The target was a bacterial two-component sensory box histidine kinase/response regulator.

Target sequence: MDNITINLLVVDDEEEFLDSITRSLSVRNFKVVAVNRGEKAIEAVKAHDVDVALVDLKMPGINGEETLAALKKEKEGLEVIILTGHGTIDSAIECTRIGAFAFLQKPCELKELLDTLHRAYEKKQKNIEAINEQRIKGILKSKA

Starting minibinder sequence: SRRERLKREWVNFLVENKGMSEEEARAKVAEYMKEGIYLIPRPKSENGQPRFIVQRLPPEDDQ

Folding the sequences together gives this model.
Amino acid sequence: MDNITINLLVVDDEEEFLDSITRSLSVRNFKVVAVNRGEKAIEAVKAHDVDVALVDLKMPGINGEETLAALKKEKEGLEVIILTGHGTIDSAIECTRIGAFAFLQKPCELKELLDTLHRAYEKKQKNIEAINEQRIKGILKSKA
Amino acid sequence: SRRERLKREWVNFLVENKGMSEEEARAKVAEYMKEGIYLIPRPKSENGQPRFIVQRLPPEDDQ
């Protein structure tokens, strides 16, 4: 029986939030890497397996929009969810145009967060399947 | 249809919370729906603050 663990990166400068969400999700089949800066998030996706990222907008250094763009560039197939207390309707639309899977407001009910994380994971799996299919086709062409 | 219900809910949300005319809201919603972007209104907080999610809509055949 396969128990699927989702590798989650959480990026938020509020340490108490990082601790709380890590505890809440770790008991629910997530392996959480928590970082407090966007720059560290970019390093984390290089060092760890990450399926989905949960990113705040307002942070010191590079902000959440910059982090979103950088993570999608660094890790092909990664789905990013924005979760923030500082969002507006306009910023939510813009983040989604940049490539966010979803934009959620704090506080967020755990059920909505879990549903969104699972949907993002399913999308990431489809992204990876498409990428792998393209790689296999390229390898077969180069060997022909 | 699900798409039409979401469109109507989004338009109403913009009129109520952004001060748009209904015509202006419809134009904005149509633009974003062409991109596959949807705002889904959520129940207001206890303080009456508007709540929402923005996301890409799953394929129609997810049923």

Every structure described here, and every gain, loss or neutral effect, was a computational estimate rather than a measurement.

Candidate 1: W10M+E31K+R56Q; predicted classification: affinity-enhancing. In a binder loop, R56 had hydrogen-bonded to the backbone of target T96. Q56 instead bonded to the backbone of target A100, rested against A100 and F101, and paired its main chain with that of F101. In the binder's helices, M10 gave up the tryptophan's contact with target I93, K31 replaced a salt bridge to target R97 with a nearby like charge, and Y32 lost contact with R97. The new loop contacts may have outweighed these losses, but no change was tested alone. This candidate became the reference.

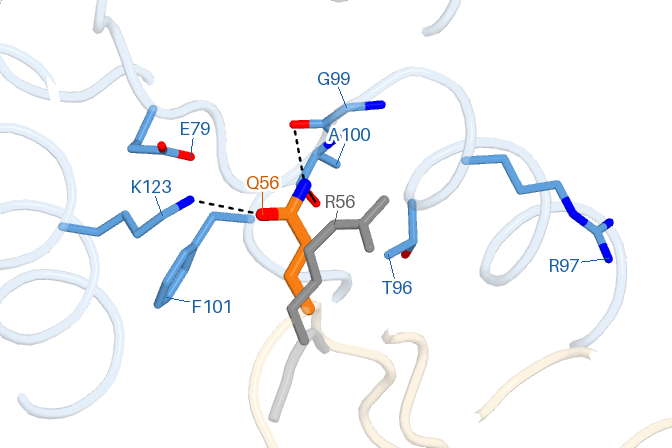
R56Q near target T96, A100 and F101, with the old side chain gray, the new one orange and target residues blue. Only one of the repeated predictions is pictured each time, with dashes for its possible hydrogen bonds; the discussion ignores those that don't recur across predictions.

In candidate 2, E22R+P58E+E60V, predicted recognition of the target was poorer. Binder positions 22, in helix 2, and 60, in a loop, had no lasting target contact before or after. E58 lost the proline's faint contact with target R119, and binder Q56 lost its hydrogen bond to target A100, so the loop may have been unsettled. The reference was kept.

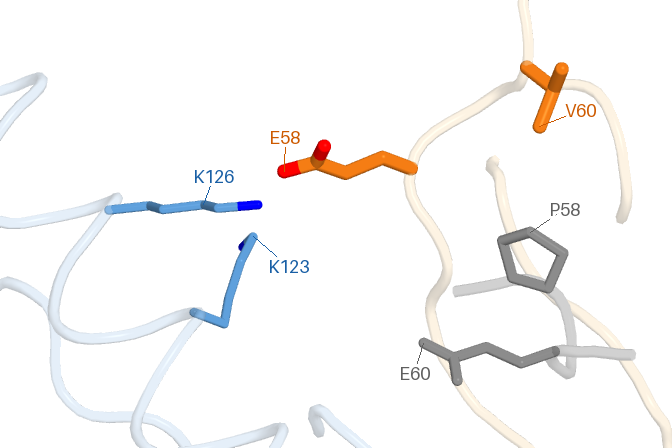
P58E and E60V near target K123 and K126, with the old binder overlaid on the new pose.

Candidate 3, E35D+Y38L+R42F+P43D, was expected to weaken the complex greatly. At the end of binder helix 2, D35 preserved the salt bridge to target R97, while positions 38 and 43 stayed off the interface. Loop residue R42 had formed a salt bridge with target E112, which the uncharged F42 only grazed, and binder R51 no longer lay against target Q105. The missing charge pair was a plausible contributor, and the changes were dropped.

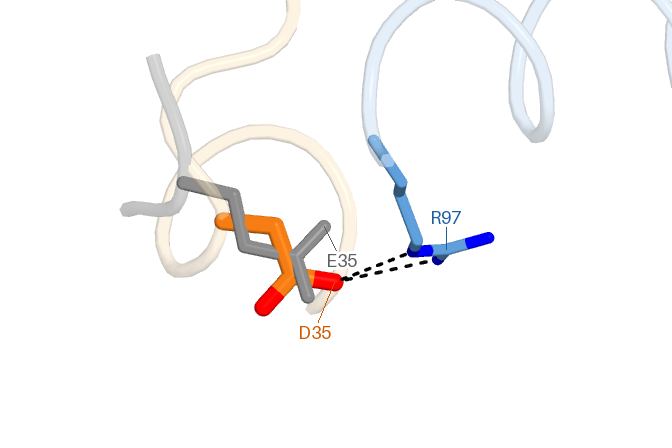
E35D beside target R97.

Candidate 4: E22R+M33L+S45G; predicted classification: affinity-neutral. None of these helix 2 and loop positions engaged the target in either form. Binder Q55 lost its hydrogen bond to target R119, apparently at little cost. The reference stood.

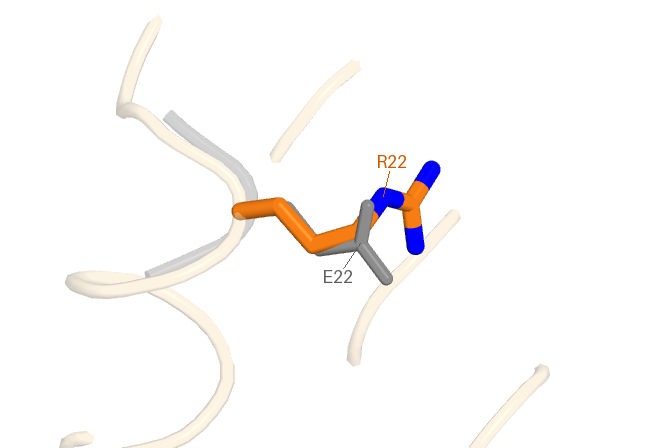
E22R, with no target residue near enough to be drawn.

In candidate 5, F13L+I37Y+V54F, modelled recognition of the target was far poorer. In the reference, F13 of binder helix 1 touched target I89, loop residue I37 met target T96 and R97, and V54 of strand 2 nestled against target A92, I93 and T96. The candidate had no reliable bound pose, so its contacts could not be read. Aromatic rings at 37 and 54 may have crowded a surface suited to smaller, branched side chains. Nothing was carried forward.

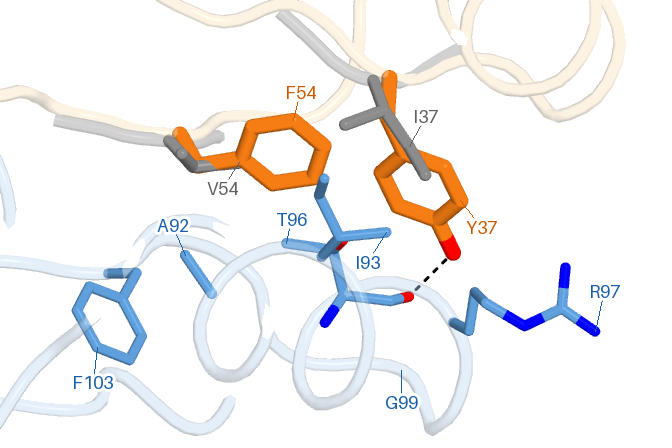
V54F and I37Y with target A92, I93, T96, R97 and F103.

Candidate 6, R51Y+F52Y+Q56R, was expected to leave the complex much weaker. Binder loop residue R51 had hydrogen-bonded to the backbone of target Q105, K106 and P107, a role suited to arginine's long reach and donor-rich tip. Y51 merely leaned on Q105. On strand 2, Y52 gained hydrogen bonds to the backbone of target T88 and I89 but lost the phenylalanine's close fit against T88 and A92. R56 returned to target T96, leaving A100 and F101. The new polar bonds apparently did not repay the losses, and the reference was retained.

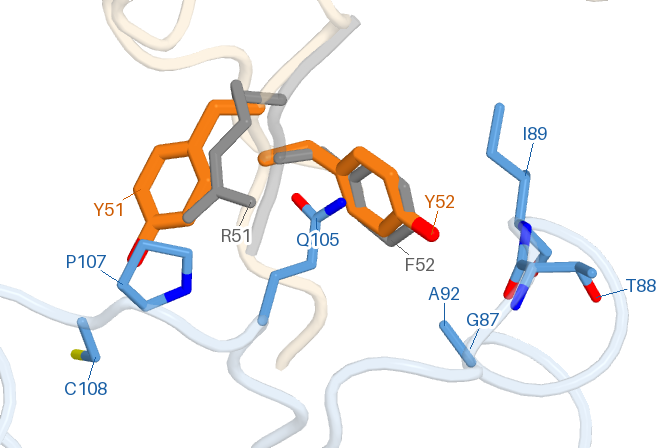
F52Y and R51Y with target T88, I89, A92, Q105 and P107.

Candidate 7: F13E+R42K+P50M+L57I; predicted classification: strongly affinity-reducing. Previously, binder F13 had touched target I89, R42 had paired with target E112, and loop residues P50 and L57 had brushed target Q105 and rested on target F101, respectively. No trustworthy pose emerged afterward. Placing a carboxylate beside the hydrophobic I89 was one likely cost, though it was not isolated. The candidate was set aside.

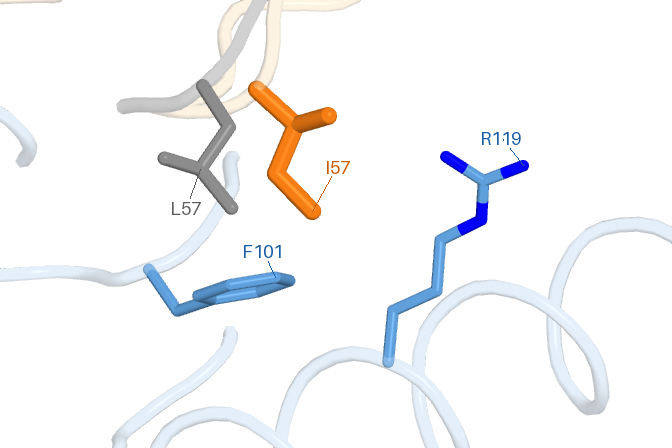
L57I near target F101 and R119.

In candidate 8, R51H+F52E+I53T+L57Y, computed recognition of the target fell sharply. Binder F52 had sat among target T88, I89, A92, F103 and Q105, and I53 against target L104 and E112, flanked by the contacts of binder R51 and L57. The variant could not be placed with confidence. A charge at 52 and a smaller, polar residue at 53 probably suited this largely hydrophobic surface poorly. The reference was unchanged.

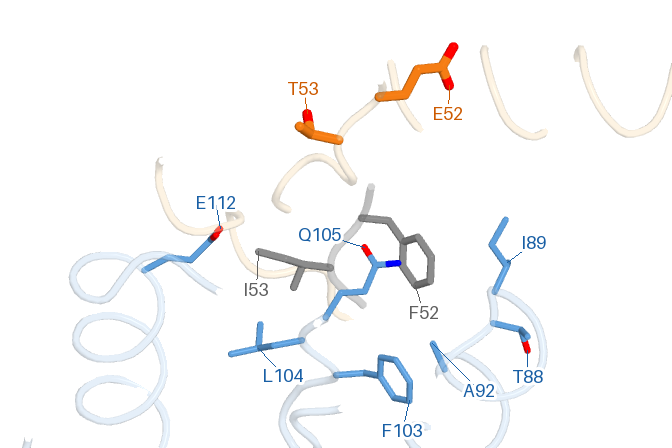
F52E and I53T overlaid on the earlier pose, with target I89, A92, F103, L104 and E112.

Candidate 9, R42Y+I53T+Q55E+Q56R, was expected to weaken the complex severely. Binder Y42 lay against target E112 without a salt bridge, and T53 kept target L104 but lost E112. On strand 2, E55 turned a hydrogen bond with target R119 into a salt bridge. R56 moved its side chain to target T96 while keeping the main-chain bond to F101. Elsewhere, binder R51 lost its bond to the backbone of target Q105, and F52 its contact with target T88. The new charge pair seemed insufficient to offset all this, and no change was kept.

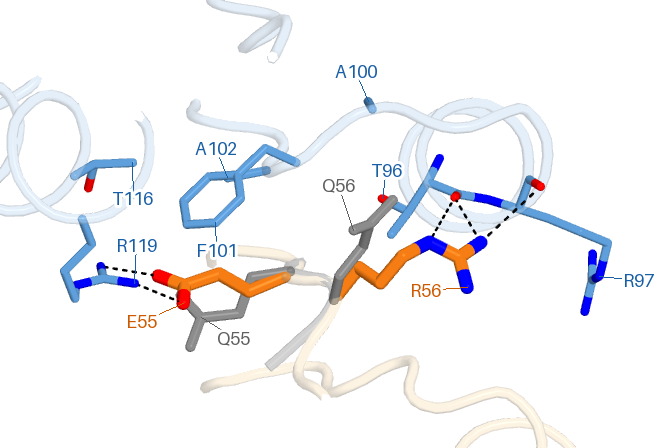
Q56R and Q55E with target T96, F101, A102 and R119.

Candidate 10: R51Q+F52Q+Q55L+Q56I; predicted classification: strongly affinity-reducing. The changes removed the binder arginine that bonded to the target's Q105–P107 backbone, the aromatic ring at 52, and the amides that bonded to target R119 and A100. No dependable pose was found. Inverting the polar and hydrophobic pattern at 52, 55 and 56 may have spoiled the match along the strand. The reference stood.

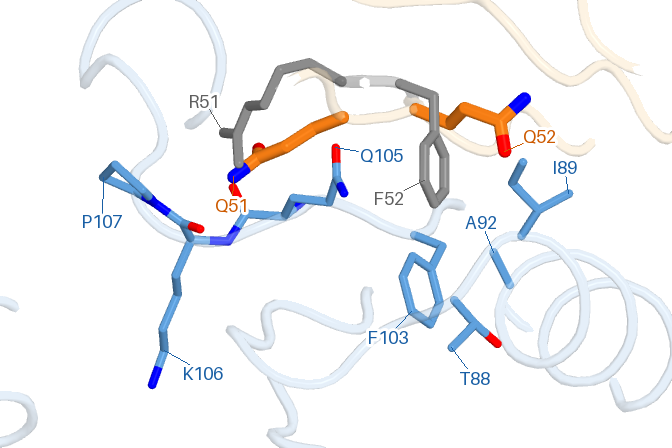
F52Q and R51Q overlaid on the earlier pose, with target I89, F103, Q105, K106 and P107.

In candidate 11, K18R+E35P+R42M+Q56N, predicted recognition of the target was much poorer. Binder K18, E35 and R42 had formed salt bridges with target D90, R97 and E112, respectively, and Q56 had reached the backbone of target A100. The new pose was too uncertain to interpret. Losing the charges at 35 and 42 could have contributed, as could a proline in helix 2. The changes were discarded.

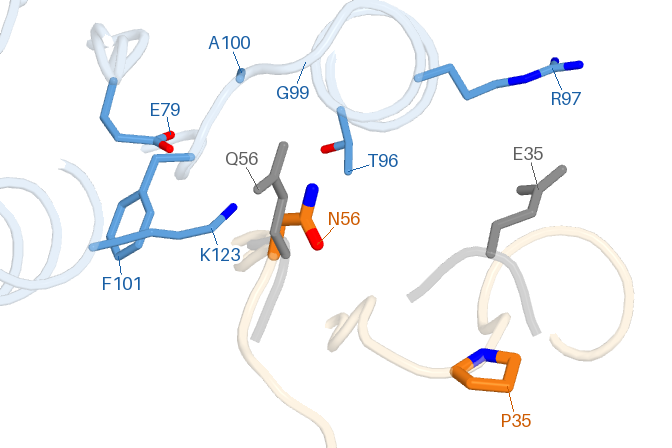
Q56N and E35P with target T96, R97, A100 and F101.

Candidate 12, R2E+K31E+Y38S+Q56R, was expected to leave the complex essentially unchanged. Binder positions 2 and 38 made no lasting target contact. E31 regained its salt bridge with target R97, while R56 lost the glutamine's side-chain contacts and kept only the main-chain bond to target F101. These effects may have cancelled, or both may have been small. The reference was kept.

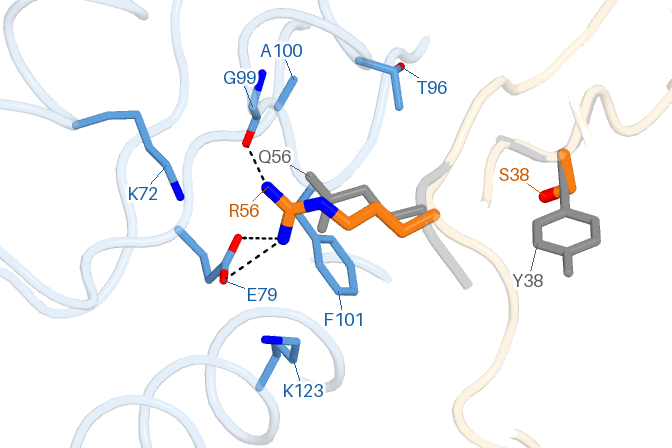
Q56R and Y38S with target residues including T96, A100 and F101.

Candidate 13: N12D+M33L+E46K; predicted classification: affinity-neutral. These binder positions, in helix 1, helix 2 and a loop, had no persistent target contact before or after, which was consistent with the outcome. The changes were not adopted.

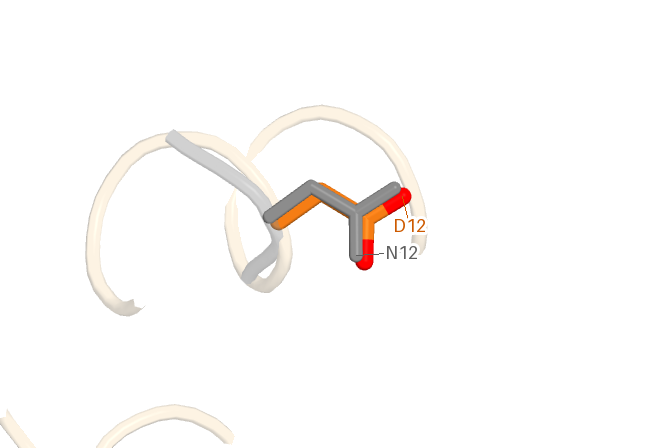
N12D, with no target residue within drawing range.

In candidate 14, E23A+R51Q+L57V, modelled recognition of the target was poorer. Binder position 23 remained off the interface. Q51 only brushed target Q105, without the arginine's hydrogen bonds to the Q105–P107 backbone, and V57 left target F101 for a glancing contact with R119. The lost bonds were a likely cause, in line with the earlier candidates that replaced R51. The reference was retained.

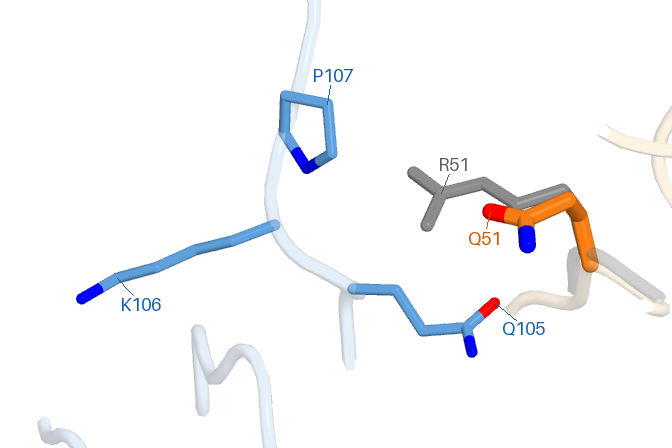
R51Q beside target Q105, K106 and P107.

Candidate 15, K28E+M33L+L57V+P58E, was expected to strengthen the complex. Positions 28 and 33 of binder helix 2 did not engage the target. This time V57 stayed against target F101, as the leucine had, while E58 lost a faint contact with target R119. The contacts did not explain the gain, and M33L, L57V and P58E had each appeared in neutral or poorer candidates. This candidate became the reference.

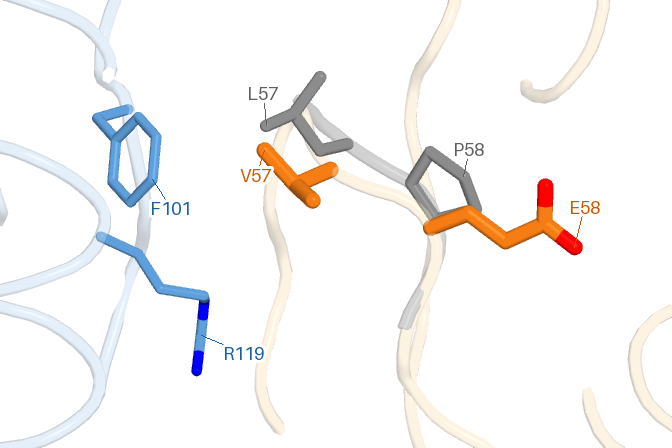
L57V and P58E near target F101 and R119.

Candidate 16: Y32W+I53N+V54W+Q56L; predicted classification: strongly affinity-reducing. Y32 of binder helix 2 had touched target I93, I53 had covered target L104, V54 had fitted against target A92, I93 and T96, and Q56 had bonded to target A100. No credible pose remained. As in candidate 5, a large ring at 54 may not have fitted, though the polar N53 or the other changes could also have been responsible. The reference stood.

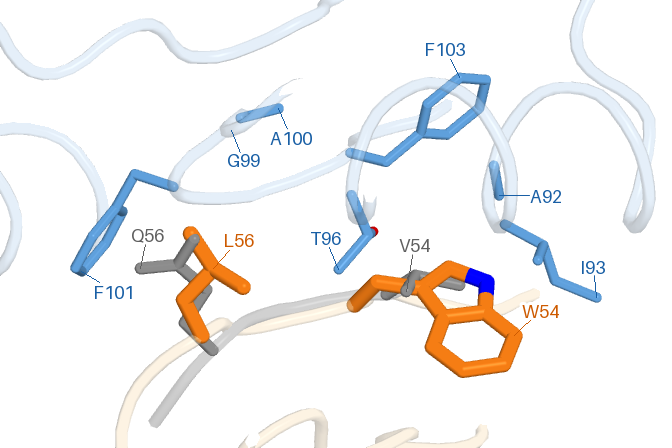
V54W and Q56L with target A92, I93, T96, A100, F101 and F103.

The best design overall was candidate 15, which carried W10M+K28E+E31K+M33L+R56Q+L57V+P58E. It had a confidently modelled interface and was predicted to bind better than the starting design.

Final sequence: SRRERLKREMVNFLVENKGMSEEEARAEVAKYLKEGIYLIPRPKSENGQPRFIVQQVEPEDDQ

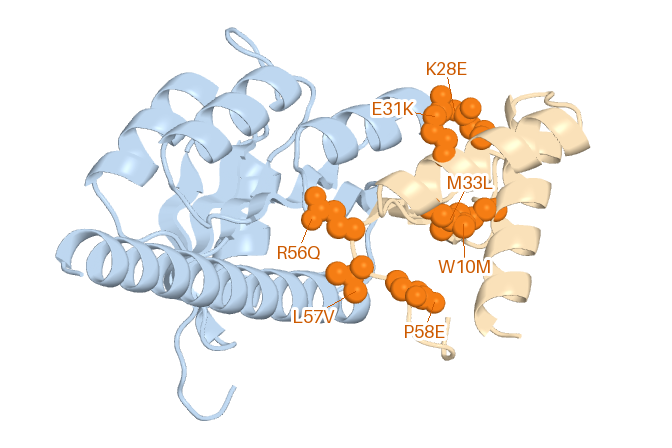
The final complex, with the target pale blue, the binder pale orange and side chains that differ from the start as orange spheres.

The predictions favored a binder whose strand 2 and following loop paired with the main chain of target F103 and F101. Since changes always came in groups, the preferences at single positions were inferences. At the center, they pointed to arginine at binder position 51 for the target's Q105–P107 backbone, phenylalanine at 52 for the patch around target I89, A92 and F103, isoleucine at 53 for target L104, and a compact valine at 54 against the target's helix. Around these, binder F13, Y32 and I37 covered target I89, I93 and T96, and binder K18, E35 and R42 supplied opposite charges for target D90, R97 and E112. Glutamine at 56 and leucine or valine at 57 suited target A100 and F101, although arginine at 56 was tolerated in one candidate.

Changes confined to positions away from the interface were predicted to matter little. The predictions disfavored candidates that replaced binder R42 or R51, put polar or charged side chains at 13, 52 or 53, or introduced a bulky aromatic at 54.